A minibinder for a mycobacterial DUF2505 protein

The starting design is a 67-residue minibinder with three helices, which sits against a largely hydrophobic surface of a DUF2505 domain-containing protein from Mycobacteriaceae. Nothing here has been tested at the bench: structures and binding outcomes alike are computed.

Target: MEHTLAFAAPAAQIHALFVSEDYWRSLAGFYRRLDPGTELTEFRAAGGGADVALRQVLPRADLPQIARKVIPVDMVITRRQHFAAYDAEKHWATGTFEATMPRAPGRLRGDYELSDTGTGCSFRVRSSCKVSIPLIGGTLEDLVLTNMRIMFNAERDFTAGRLSARG

Starting design: MPKYFLEISYILVFVMRFPIMEMRKNGKPTEEDKKKIRKSLEKIIEFFKEFDKEDKKEIKELKKKFE

Co-folded model of the target and the binder:
Amino acid sequence: MEHTLAFAAPAAQIHALFVSEDYWRSLAGFYRRLDPGTELTEFRAAGGGADVALRQVLPRADLPQIARKVIPVDMVITRRQHFAAYDAEKHWATGTFEATMPRAPGRLRGDYELSDTGTGCSFRVRSSCKVSIPLIGGTLEDLVLTNMRIMFNAERDFTAGRLSARG
Amino acid sequence: MPKYFLEISYILVFVMRFPIMEMRKNGKPTEEDKKKIRKSLEKIIEFFKEFDKEDKKEIKELKKKFE
């Protein structure tokens, strides 16, 4: 799955947020509205890029009834992000992400491309997920990938709000 | 218990977070996204005949949040 998000700011400015610890702490705070146990568990800036890890926890008591029948523990999502250094000559940057849950089928991975446009920048996301379950795996992949598309749209809106606040 | 029920339950919880994220201010699903989610949830209900009435009701309530 591929989708493109737009920001009304240059790619360099958006990249600066993505390699900022303050940005990821703020994003973790935003996610605590959904997953109260969300924490920034790793942030390392090096060479103009960054490596980021978020741990999102939904307590078992907050799971819907159907899931509590079969999930004996809190639901933990580990999300890792890597951002390469901004390339000022090409006016773009790249990155990768990976998200995992214990015992969930498949693995969600993707890559990013951030590049200047005439009116700001374009943030391209390519996501893949493989669910090796006969007959229903493709349906589950569609759910995961559509969910990720919606989450990235929410993160775009969050990020755009921070640009306005910095003004 | 059907094979893969645990794995599918993790994915359902992942999707169920959408109603919380659809707080009407951030990341609104497109009409196409809503349709895909509803169709996929219908297929899951049909695939697992061993869902009891309360389980099916819970998935149907989730589907309604994407209408």

The binder's first helix makes most of the contacts, lying between the target's Pro64 to Ile71 stretch and its helix bearing Leu143 and Asn147. The second helix runs along target Leu135 to Ile150, and the third meets target Ile66 and Lys69. Every mutation is in the binder, and each design is compared with the template, the best design so far.

Binder Tyr10, in the first helix, touches target Ile71, Met75, Arg103 and Ala104. How would you characterise the outcome of Y10A? Predicted binding is essentially unchanged, and the template stays. Alanine keeps only the Ala104 contact, while binder Arg24 gains a hydrogen bond to the backbone of target Arg33. The ring seems dispensable, unless that new bond masks its loss.

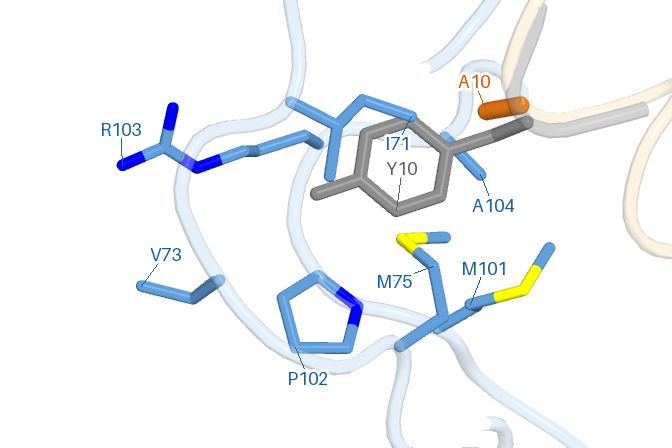
Y10A near target Ile71, Met75, Arg103 and Ala104, with the old side chain gray, the new one orange and target residues blue. Dashes in these pictures mark polar contacts in a single prediction; the text goes by what most predictions agree on, which may be fewer bonds.

Binder Phe47, in the second helix, rests against target Leu135 and Ile136. Would F47N hurt binding? No, it is predicted to help, and this becomes the template. Asparagine touches only Leu135, but binder Ile8 now reaches target Ile136 and binder Ile44 reaches target Thr139. Removing the ring may let nearby side chains settle closer to the target.

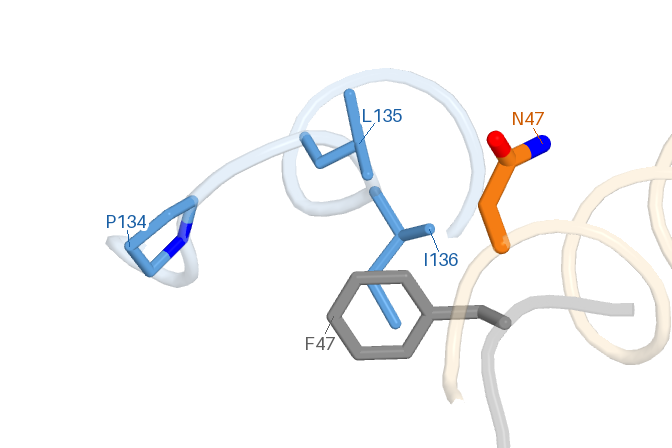
F47N beside target Pro134, Leu135 and Ile136.

Binder Val15, midway along the first helix, touches target Leu143. Would passing over V15Q mean missing a better binder? No, it is expected to bind about the same, so the template stands. Glutamine keeps the contact and hydrogen-bonds to the Leu143 backbone, which perhaps offsets the cost of placing a longer, polar group there.

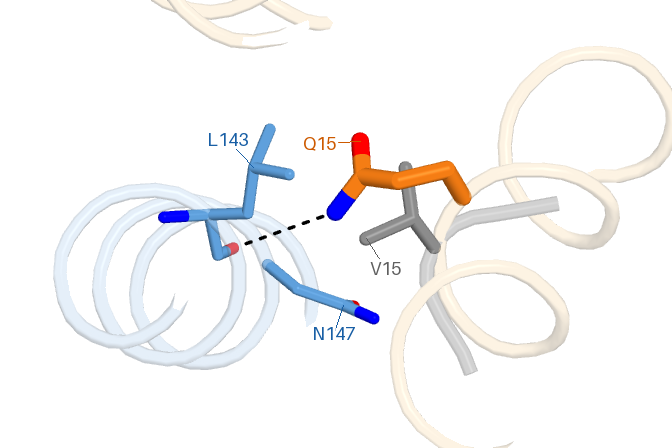
V15Q beside target Leu143 and Asn147.

The template still has Val15 against target Leu143. Does V15A sacrifice binding strength? No, predicted strength improves greatly, and this is the new template. Alanine touches both Leu143 and Val144, and binder Phe14 gains target Leu108. A lone methyl group probably lets the helices nestle together, and alanine also suits a helix better than branched valine does.

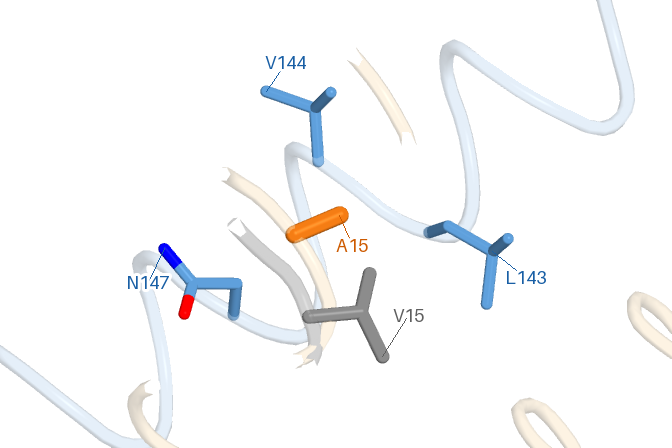
V15A with target Leu143, Val144 and Asn147.

Binder Ala15 now faces target Leu143 and Val144. What is the outcome of A15M? Predicted binding is severely impaired, and alanine stays. Methionine touches Leu143 and Asn147, while binder Phe14 loses target Ile77 and Leu108, and binder Phe18 loses target Tyr31. The longer side chain seems to wedge the neighbouring rings out of place.

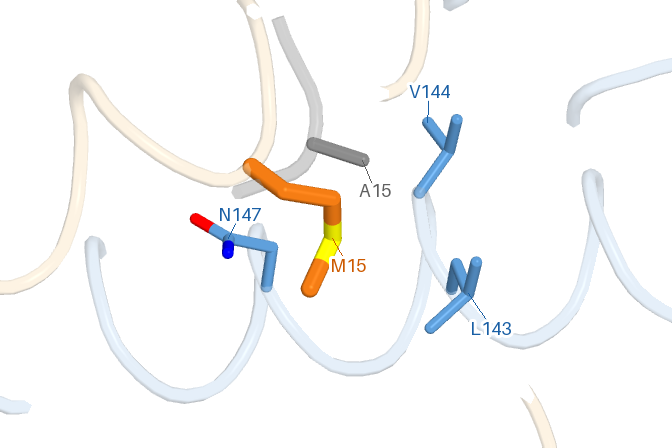
A15M with target Leu143, Val144 and Asn147.

Binder Leu6, early in the first helix, lies against target Val70, Ile71 and Arg103. Would L6T weaken the binder's hold? No real effect is predicted, and the template is kept. Threonine retains Val70 and Arg103 but lets go of Ile71, suggesting that this contact contributes little.

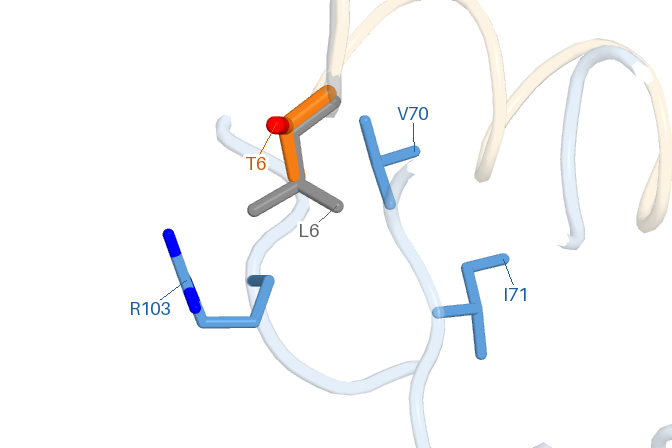
L6T near target Val70, Ile71 and Arg103.

Further along that helix, binder Phe18 sits among target Tyr31, Ile150, Met151 and Ala154. Would leaving out F18S mean missing a better binder? No, predicted binding declines, so phenylalanine stays. Serine only grazes Asn147 and Met151. A small polar group presumably cannot cover the hydrophobic patch that the ring occupies.

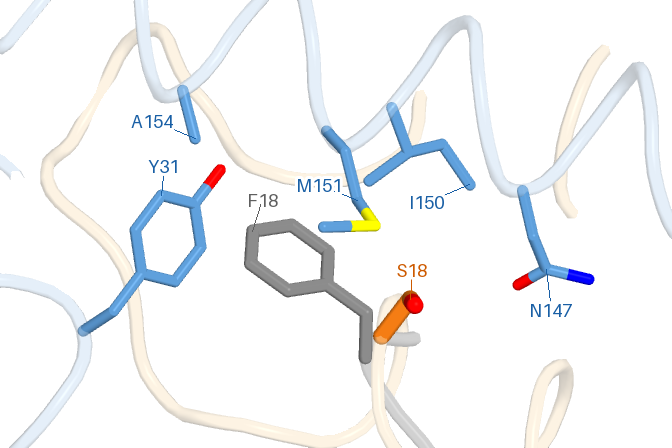
F18S among target Tyr31, Asn147, Ile150, Met151 and Ala154.

Binder Leu6 still touches target Val70, Ile71 and Arg103. Does L6F cost binding strength? No, predicted strength is preserved, and the template is unchanged. Phenylalanine meets the same partners. Since both a small polar residue and an aromatic one are tolerated, the position probably has spare room and little need for a close fit.

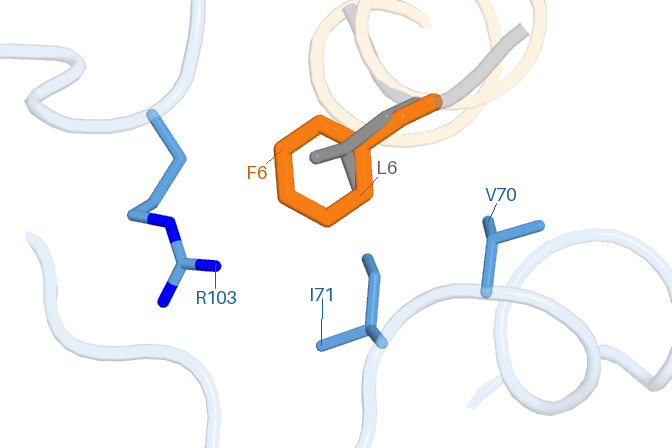
L6F near target Val70, Ile71 and Arg103.

Binder Ile8, in the first helix, meets Ile133 and Ile136 in a target loop. How does I8W fare? Predicted binding is impaired, and the mutation is not kept. Tryptophan touches the same residues, but binder Ile44 loses target Leu140. The bulky indole may crowd the junction between the binder's helices and the target, though the contacts offer only a hint.

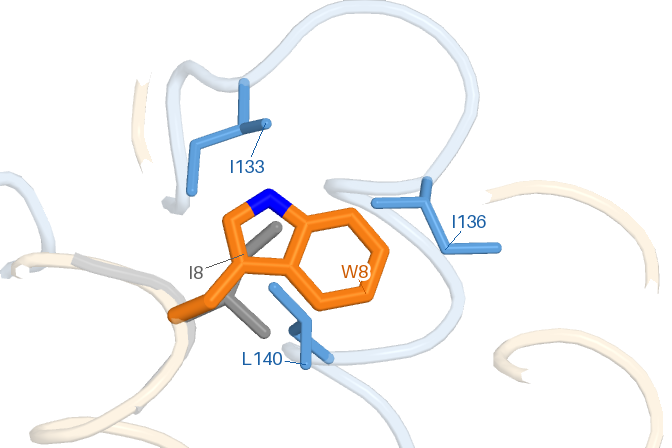
I8W beside target Ile133, Ile136 and Leu140.

In the first helix, binder Glu7 touches target Pro105; Tyr10 touches target Ile71, Met75 and Arg103; Phe14 touches target Ile77, Met101, Leu108, Val144 and Met148; and Ala15 touches target Leu143 and Val144. Would E7F+Y10L+F14V+A15R hurt binding? Yes, it is predicted to hurt badly, and the template stands. The binder shifts position: Phe7, Leu10 and Val14 move to the target's Pro64 to Val70 stretch, while Arg15 forms a salt bridge with target Asp35. Losing the Phe14 ring and enlarging position 15 are plausible causes, but neither is isolated here.

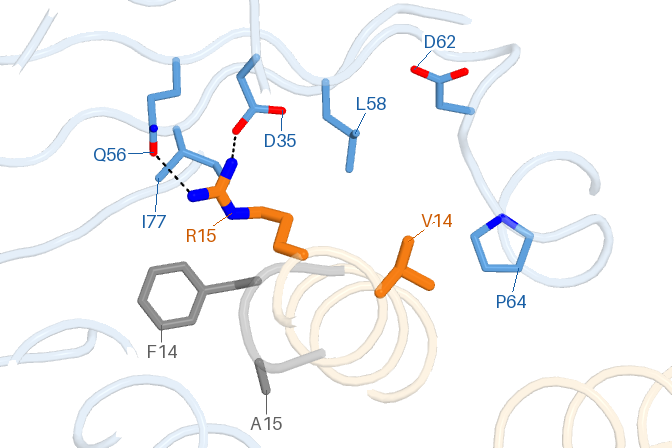
F14V and A15R near target Asp35, Leu58, Pro64 and Ile77, with the old binder laid onto the new pose.

Binder Ala15 remains against target Leu143 and Val144. Would skipping A15L mean missing a better binder? No, predicted binding falls sharply, and alanine is retained. Like methionine, leucine touches Leu143 and Asn147, and binder Phe14 loses contacts, here target Ile77 and Met101. Size seems to matter more than hydrophobicity, since even glutamine only matches the valine that alanine far surpasses.

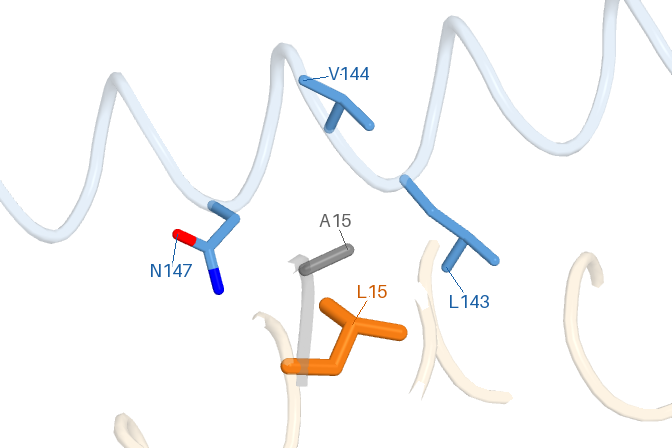
A15L with target Leu143, Val144 and Asn147.

In the first helix, binder Phe5 touches target Ile66, Lys69 and Val70, and binder Met21 touches target Leu34. Binder Glu22 and the loop residue Thr30 have no lasting target contacts. Does F5Y+M21K+E22M+T30S sacrifice strength? No, predicted strength improves, and all these mutations enter the template. Tyr5 adds a hydrogen bond to Lys69. Lys21 hydrogen-bonds to the Leu34 backbone and pairs with target Asp35. Met22 brushes target Leu34, Ile150 and Ala154, while Ser30 stays clear. The added polar contacts may help, but this design cannot apportion the credit.

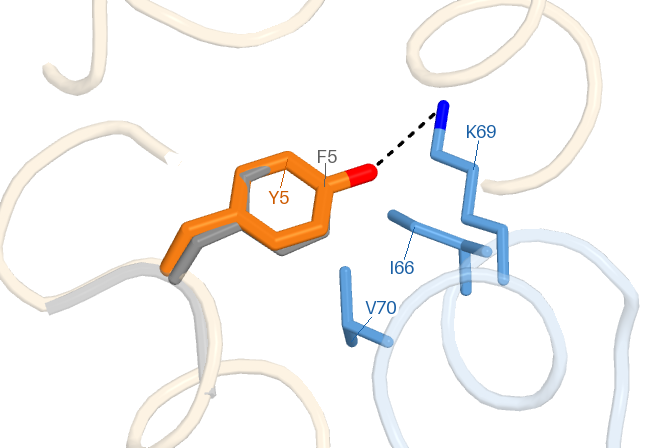
F5Y beside target Ile66, Lys69 and Val70.

Binder Tyr5 and Lys21 make the contacts just described, binder Tyr10 touches target Ile71, Met75, Pro102 and Arg103, and binder Ser40, in the second helix, touches target Leu143. How would you characterise Y5K+Y10V+K21Y+S40T? Predicted binding is impaired, and the template is kept. Lys5 loses Ile66 and brings its positive charge close to Lys69, while Tyr21 lacks the salt bridge to Asp35. Val10 meets target Ile71, Met101 and Ala104, and Thr40 adds target Thr139. Repulsion between the lysines is a reasonable suspect, though unproven among simultaneous changes.

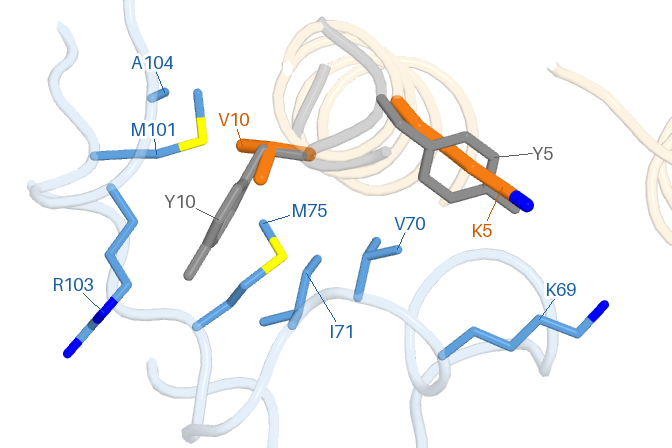
Y10V and Y5K near target Lys69, Val70, Ile71, Met75 and Arg103.

Binder Ile8 now touches target Ile133, Ile136 and Leu140. Would I8A hurt binding? No real effect is expected, and isoleucine stays. Alanine makes only glancing contact with these residues, and binder Tyr5 loses its hydrogen bond to target Lys69. Neither loss seems critical, and position 8 apparently tolerates a gap better than tryptophan's bulk.

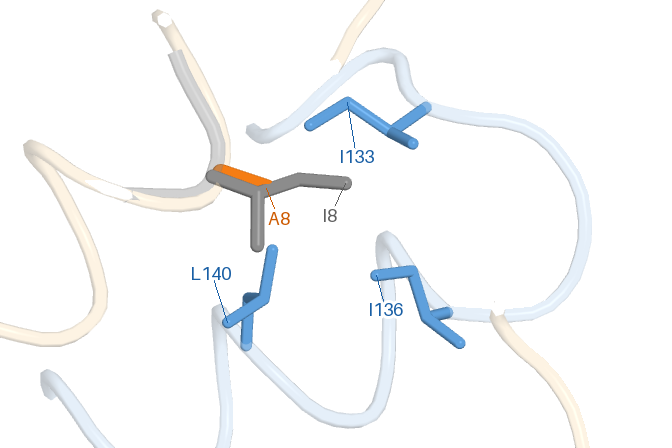
I8A beside target Ile133, Ile136 and Leu140.

Binder Lys43, in the second helix, leans on target Thr139. Would setting aside K43E mean missing a better binder? No, predicted binding is about the same, and the template stands. Glutamate adds a hydrogen bond to Thr139, while binder Lys21 loses its salt bridge to target Asp35. Either charge seems acceptable beside the neutral threonine.

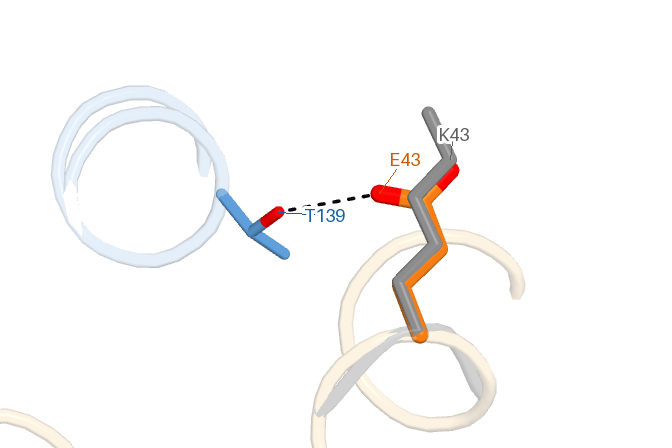
K43E beside target Thr139.

Binder Lys21 touches target Leu34, hydrogen-bonds to its backbone and pairs with target Asp35. Does K21M give up binding strength? No, predicted strength is preserved, and the template is unchanged. Methionine keeps only the nonpolar contact with Leu34. Because this reverses M21K alone, the earlier gain from F5Y+M21K+E22M+T30S probably does not depend on the lysine.

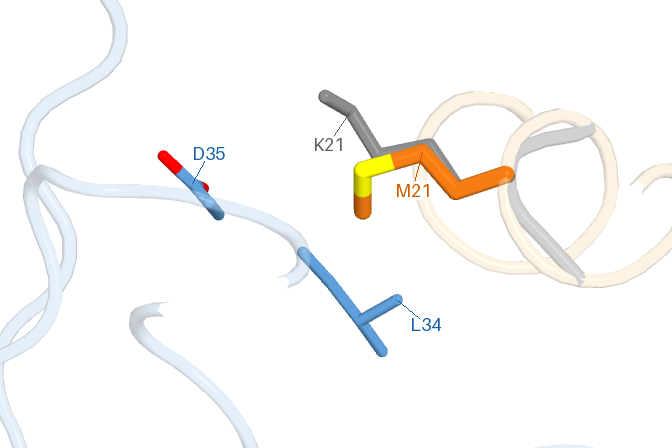
K21M beside target Leu34 and Asp35.

The best design overall carries F5Y+V15A+M21K+E22M+T30S+F47N. Its interface is modelled with confidence, and it is predicted to bind far better than the starting design.

Final design: MPKYYLEISYILVFAMRFPIKMMRKNGKPSEEDKKKIRKSLEKIIENFKEFDKEDKKEIKELKKKFE

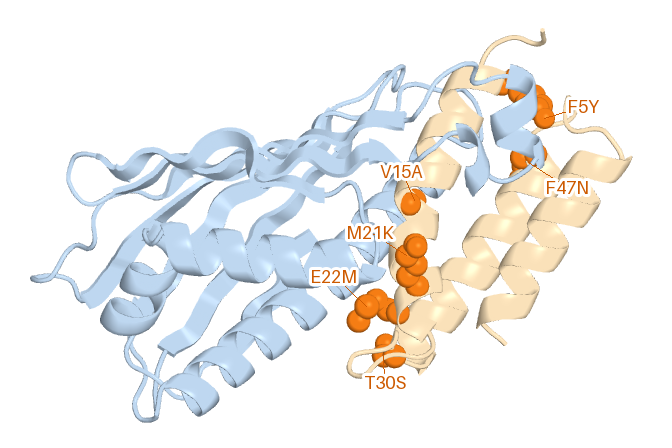
The final complex, with the target pale blue, the binder pale orange and side chains that differ from the start as orange spheres.

The predictions favor a binder whose first helix fits closely against this target. The clearest preference is for alanine at binder position 15, facing target Leu143 and Val144. Beside it, they favor a large hydrophobic side chain such as Phe18 over target Tyr31, Ile150 and Met151. Binder Phe14, reaching target Ile77, Met101 and Leu108, also appears to carry the interface, although it is never changed alone. Asparagine is preferred to phenylalanine at binder position 47, and an aromatic residue at position 5 is a sensible, less certain choice beside target Ile66 and Lys69.

Binder positions 6, 10, 21 and 43 tolerate the single mutations tried, and an extra hydrogen bond or salt bridge does not by itself promise better predicted binding. The predictions argue against anything larger than alanine at position 15, tryptophan at position 8, serine at position 18 and, more tentatively, a positive charge next to target Lys69.